# A nanobody at the surface of RuvC

The starting design is a nanobody (VHH) that lays its three CDR loops and part of its framework against bacterial RuvC, the endodeoxyribonuclease that resolves Holliday junctions.

Target sequence: MEEERIILGIDPGTNIMGYGIISILNKKMKMVQMGVIHLEKLDGHALKLKRIFERTVQLVDEYNPDEVSLEAPFFGKNVQSMLKLGRAQGVAMAAALYRDVPIFEYTPKKIKKSITGNGNASKVQVASMLQSLFDIKSMPKHLDATDGLAAAACHYFQRNDSSSGKSYSSWSSFLKDNPDKLA

Starting design: QVQLVESGGGVVQAGGSLRLSCAASGSLDDFARAAWYRQAPGNVRRLVAAIFVATNVTNYEDSVRGRFTISRDNAENTVSLQMNSLKPEDTAIYYCNVRDKGGWGSPRPESWGQGTQVTVSS

Residues are numbered sequentially along each chain, not by an antibody scheme. Every structure and binding outcome here comes from prediction, and none has been measured.

In CDR2, F52 rests on the target's strand residues I6, S23 and V32. In CDR1, R33 forms a salt bridge with target E4. CDR3 follows a helix end and loop from target D61 to D66, where the binder's R99 makes another salt bridge. The framework reaches target E4, L25 and K28.

Each variant alters the working design, the best nanobody so far, and its substitutions are carried forward only if it does better.

## The CDR loops across the strands and helix end

What does R33S + T55P + N59Q + G103P do? R33 pairs with target E4, and T55 lies against target V32 and Q33. N59 hydrogen-bonds to target S23 and touches L25 and K30, while the G103 backbone bonds to target D61.

Result: The variant underperforms badly in silico and cannot be placed reliably on the target. The lost charge or the backbone restrictions of proline could be responsible, but their effects cannot be separated.

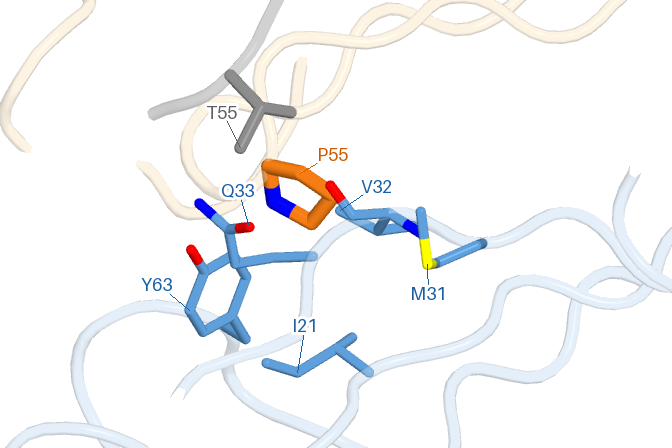
T55P overlaid on the earlier pose, with the old side chain gray, the new one orange and target residues, including V32 and Q33, blue. Throughout, dashed lines are the polar contacts of just the one model drawn; the text follows the consensus of the predictions, so the two can differ.

How does R33G + F52Y + T58I + R99Y fare? R33 pairs with target E4, F52 covers the strands, and the T58 backbone bonds to target K30. Binder R99 touches target I6, hydrogen-bonds to the N64 backbone and pairs with D66.

Result: The predicted effect is strongly negative, and no dependable binding mode emerges. Removing both arginines from an acidic patch is one plausible cause.

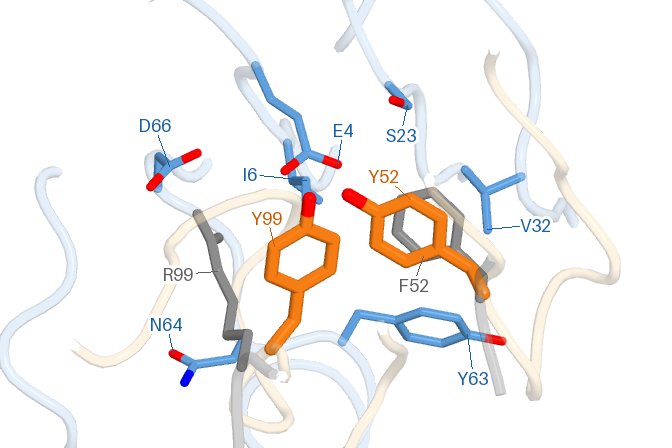
R99Y and F52Y overlaid on the earlier pose, near target I6, V32, N64 and D66.

What happens with G102L? This CDR3 glycine makes a backbone-to-backbone hydrogen bond with target D61.

Result: Predicted affinity increases, and G102L enters the working design. Leucine keeps the bond and settles against target V60, D61 and N64, while binder N59 gains a bond to the backbone of target S23. The nonpolar side chain probably covers surface that glycine leaves bare.

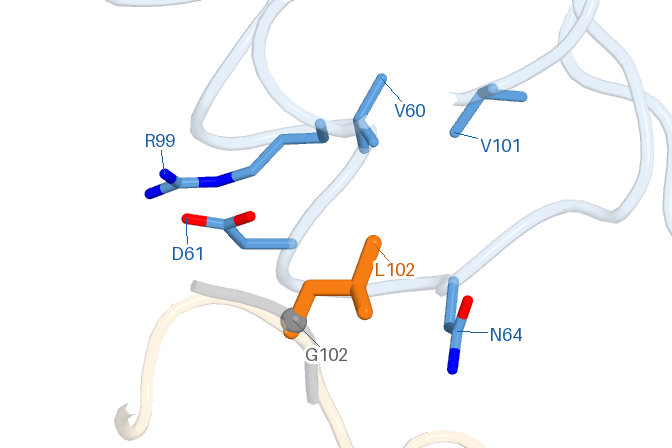
G102L beside target V60, D61, N64, R99 and V101.

What comes of R33F + A54S + D100I + G103S? R33 pairs with target E4, A54 touches target E62 and Y63, and the D100 backbone bonds to target N64. G103 now only grazes the target's D61 and R99.

Result: The modelled interface deteriorates sharply, leaving the new contacts uncertain. Phenylalanine cannot replace the salt bridge, though any of the substitutions may contribute.

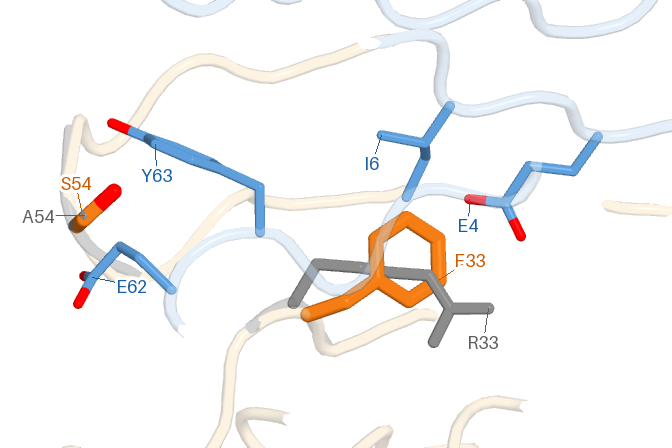
A54S and R33F overlaid on the earlier pose, near target E4, I6, E62 and Y63.

How does the design respond to A32G + F52D + R99V + G103A? A32 touches target Y63, F52 covers the strands, and G103 skims the target. Binder R99 lies along target I6 and N64, pairing here with both E4 and D66.

Result: The modelled interaction gets much weaker, with no clear placement. Aspartate beside nonpolar strand residues and the loss of arginine's salt bridges are both likely costs.

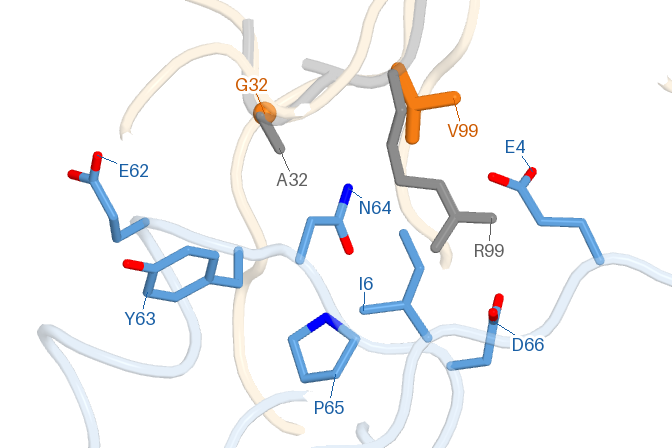
R99V and A32G overlaid on the earlier pose, near target E4, Y63, N64 and D66.

What is the effect of T55V + V57T + W104P + G105T? T55 touches target V32 and Q33, and V57 touches target K30 and V32. Neither W104 nor G105 makes lasting contact.

Result: This variant outperforms the working design in silico and replaces it. V55 keeps the same neighbours, T57 hydrogen-bonds to the backbone of target V32, and P104 meets the target's R99. T105 stays free, and N59 loses its bond to the backbone of target S23. A hydroxyl suited to exposed strand backbone and a stiffer CDR3 may both help, but neither is tested alone.

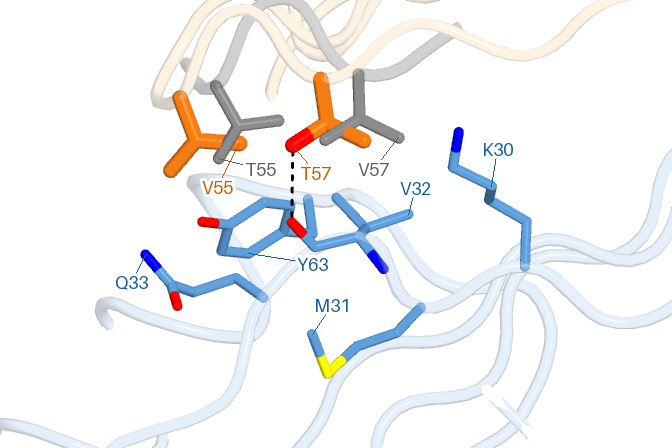
T55V and V57T beside target K30, V32, Q33 and Y63.

## The strand surface and the CDR3 loop

What does F52G do on its own? The phenylalanine ring rests on target I6, S23 and V32.

Result: Predicted affinity decreases steeply, and the nanobody has no well-defined position. Glycine leaves nothing to cover this largely nonpolar patch, which suggests that the ring is an anchor.

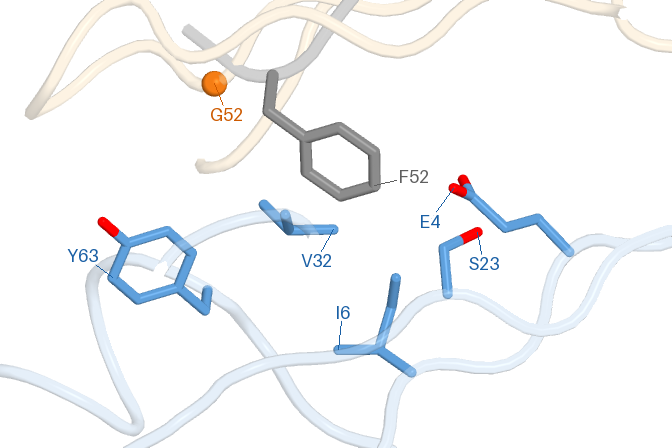
F52G beside target I6, S23, V32 and Y63.

Where does A32K + T57Y + D100Q + P104Q lead? A32 touches target Y63, T57 bonds to the backbone of target V32, the D100 backbone bonds to target N64, and P104 leans on the target's R99.

Result: The variant heavily underperforms in silico, without a trustworthy arrangement to inspect. Larger side chains may crowd the interface, and the loop may also miss its proline.

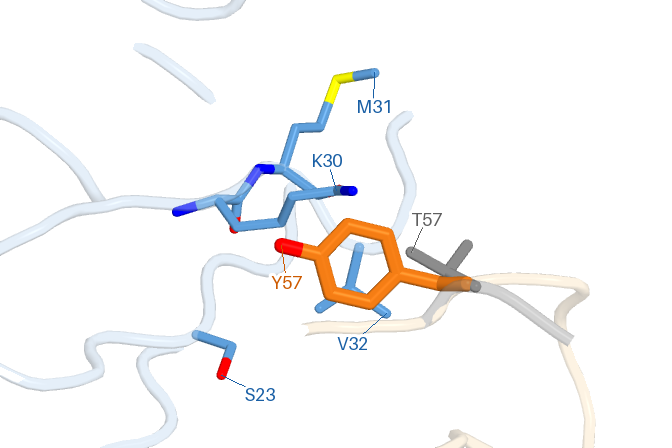
T57Y overlaid on the earlier pose, near target S23, K30, M31 and V32.

What about P104I alone? The proline sits against the target's R99.

Result: The predicted effect is strongly negative, and the contacts are unresolved. Isoleucine is also nonpolar, so proline's backbone constraint may be what matters. That need could depend on neighbouring residues, since earlier designs dock with W104 beside G105.

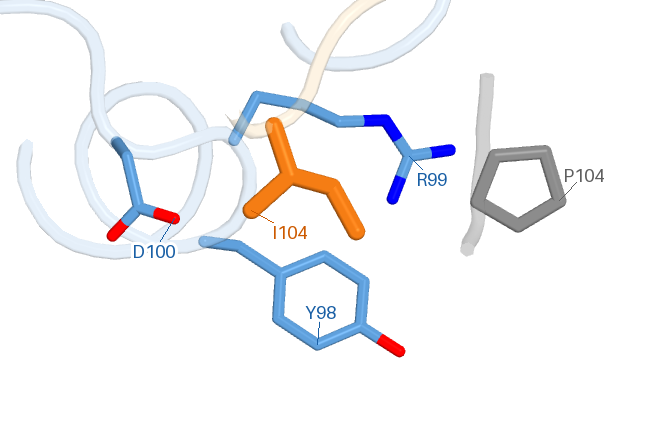
P104I overlaid on the earlier pose, near target Y98, R99 and D100.

How does R33Y + D100N + K101R + L102E compare? R33 and K101 pair with target E4 and E62, respectively. The D100 backbone bonds to target N64, and L102 covers target V60, D61 and N64.

Result: The modelled interface deteriorates greatly, and no convincing complex forms. Possible causes include placing glutamate beside the acidic target D61 and removing the charge that faces target E4.

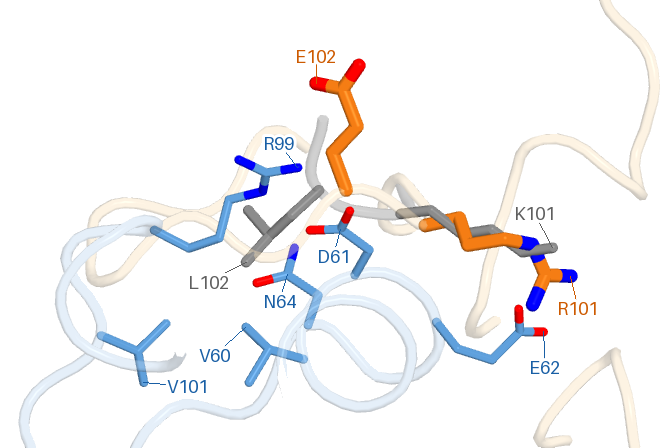
L102E and K101R overlaid on the earlier pose, near target V60, D61, E62 and N64.

What follows from R99I? The binder's arginine lies along target I6 and N64, bonds to the N64 backbone and pairs with D66.

Result: There is a large decrease in predicted affinity, with no reliable docking. Isoleucine offers neither a charge nor side-chain hydrogen bonds, so nonpolar contact alone appears insufficient here.

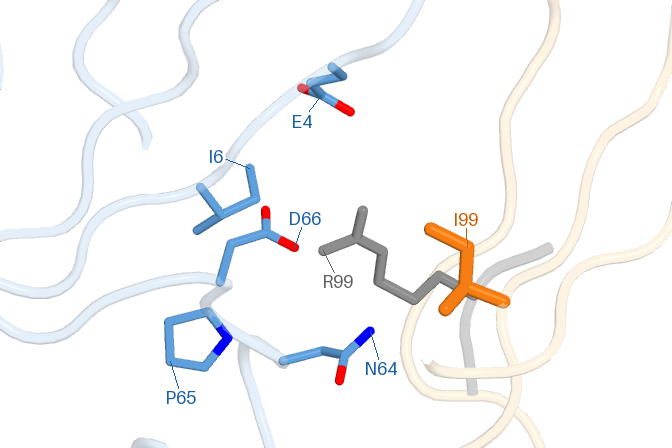
R99I beside target E4, I6, N64 and D66.

## The rim and the CDR2 contacts

Does T105D make a difference? T105 has no persistent contact with the target.

Result: Predicted affinity is essentially unchanged, and the working design keeps threonine. Aspartate also finds no steady partner, which probably explains why its charge is tolerated.

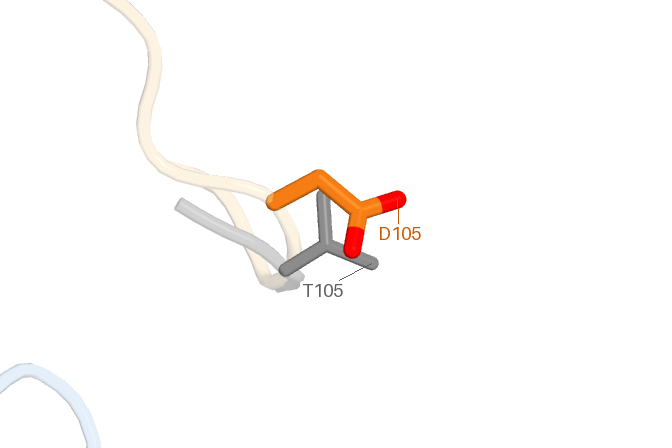
T105D, with no target residue close enough to be drawn.

What does N59S change? The asparagine hydrogen-bonds to target S23 and touches L25 and K30.

Result: The modelled interaction gets weaker. Serine retains only the contact with target K30, and binder V55 loses touch with target V32. The shorter side chain probably cannot span the same surface.

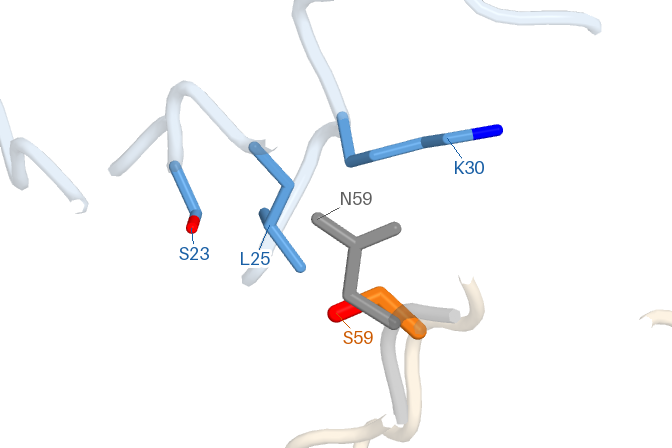
N59S beside target S23, L25 and K30.

How does F52H + R99H + K101H + P104D turn out? F52 covers the strands, binder R99 and K101 pair with target D66 and E62, and P104 meets the target's R99.

Result: In silico, the variant underperforms by a wide margin, and its placement is uncertain. Histidine is more polar than phenylalanine and mostly uncharged, so it may suit none of these sites, although the lost proline could also contribute.

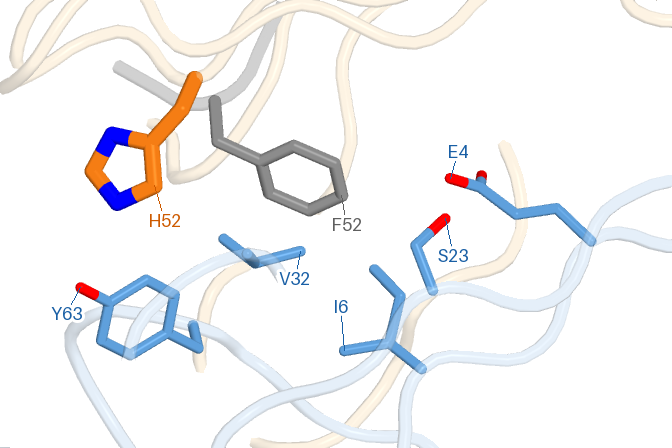
F52H overlaid on the earlier pose, near target I6, S23, V32 and Y63.

## Around the target's N64 loop

What happens with D100P? The binder's aspartate hydrogen-bonds to target N64 through its backbone.

Result: The modelled interface improves, and D100P joins the working design. Proline keeps the backbone bond. In the framework, Y37 gains a bond to the backbone of target E4, the L47 backbone bonds to target N26, and D62 pairs with target K30. CDR2 gives up the contact of V55 with target V32 and the bonds from T58 to target K30 and N59 to target S23, so that last bond appears dispensable. Proline may stiffen CDR3 in a shape that seats the framework better.

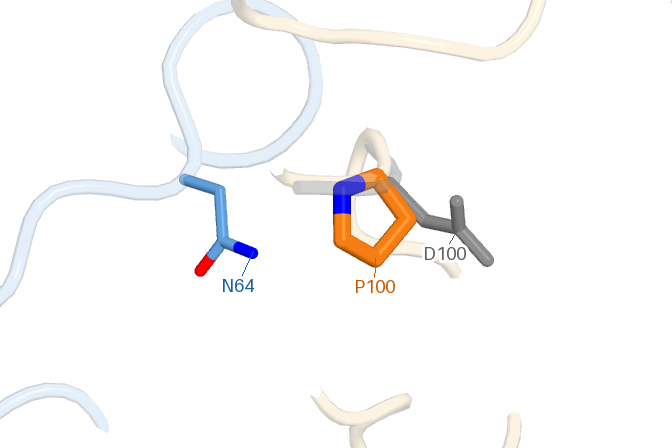
D100P beside target N64.

What is the effect of V55A? The valine now touches only target Q33.

Result: The predicted effect is about neutral, so valine stays. Alanine touches target Q33 and Y63, and binder K101 gains contact with target D61. The extra bulk of valine seems to matter little.

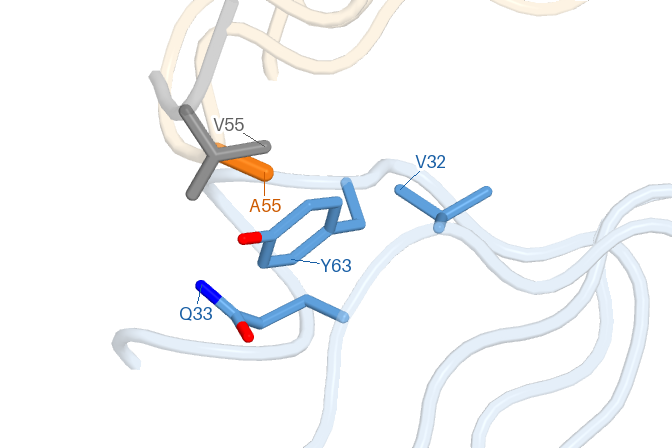
V55A beside target V32, Q33 and Y63.

How does R99V fare alone? The binder's arginine now bonds to the backbones of target E4 and N64, touches I6 and N64, and pairs with D66.

Result: The modelled interaction becomes far weaker, with no settled binding mode. Like isoleucine, valine presumably lacks the reach and charge to link these target loops.

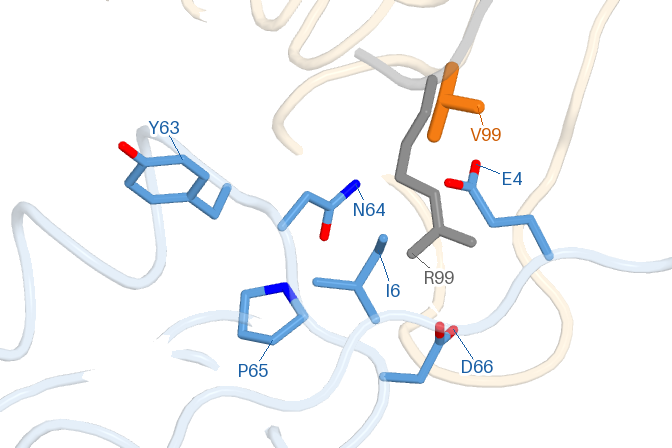
R99V beside target E4, I6, N64 and D66.

What comes of R33T + F52L + R99I + P104S? The binder's arginines pair with target E4 and D66, F52 covers the strands, and P104 rests against the target's R99.

Result: Predicted affinity decreases sharply, and no contacts can be assigned with confidence. R99I is damaging alone in an earlier design and may be enough here, so the other substitutions cannot be judged.

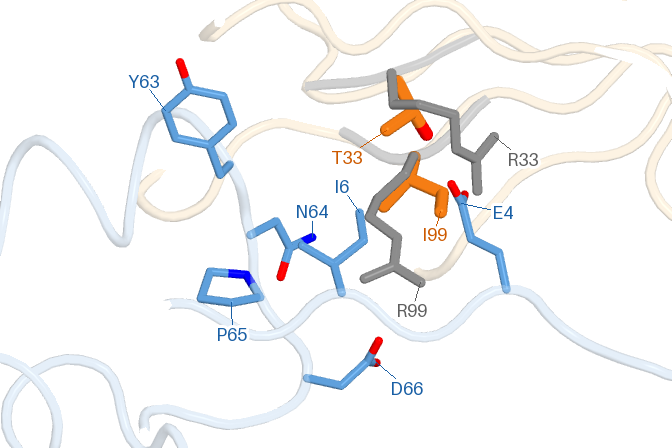
R99I and R33T overlaid on the earlier pose, near target E4, I6, N64 and D66.

## The whole interface

The best design overall carries T55V + V57T + D100P + G102L + W104P + G105T. It far outperforms the starting design in silico, and its interface is predicted with confidence.

Final design: QVQLVESGGGVVQAGGSLRLSCAASGSLDDFARAAWYRQAPGNVRRLVAAIFVAVNTTNYEDSVRGRFTISRDNAENTVSLQMNSLKPEDTAIYYCNVRPKLGPTSPRPESWGQGTQVTVSS

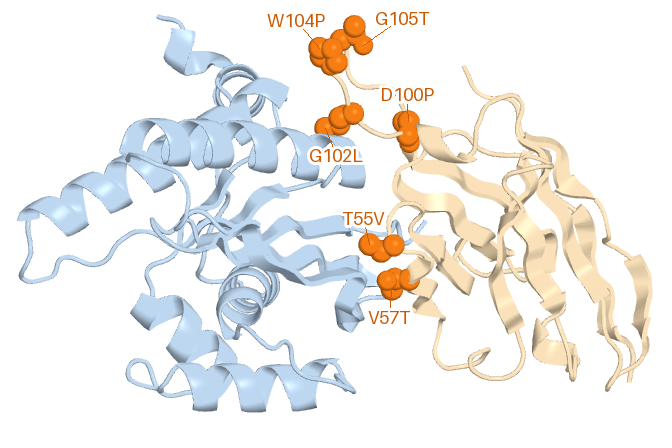
The final complex, with the target pale blue, the binder pale orange and the side chains that differ from the start as orange spheres.

What does this target want from a binder? The predictions favor phenylalanine at binder position 52, covering target I6, S23 and V32, and arginine at 99, reaching target D66 and the nearby backbone. Arginine at 33 complements target E4, though it is only ever replaced alongside other residues.

In CDR3, they favor leucine at 102 against the helix end and prolines at 100 and 104, probably for the shape they give the loop. In CDR2, asparagine is preferred to serine at 59. Threonine at 57 offers a hydroxyl to the backbone of target V32, although its individual benefit is untested. Position 55 accepts valine or alanine, and 105 accepts threonine or aspartate.

The predictions argue most clearly against stripping the ring from binder position 52, putting a branched nonpolar residue at 99, or exchanging the proline at 104 for isoleucine. Acidic residues at 52 and 102 also look unfavorable, on the weaker evidence of combined substitutions.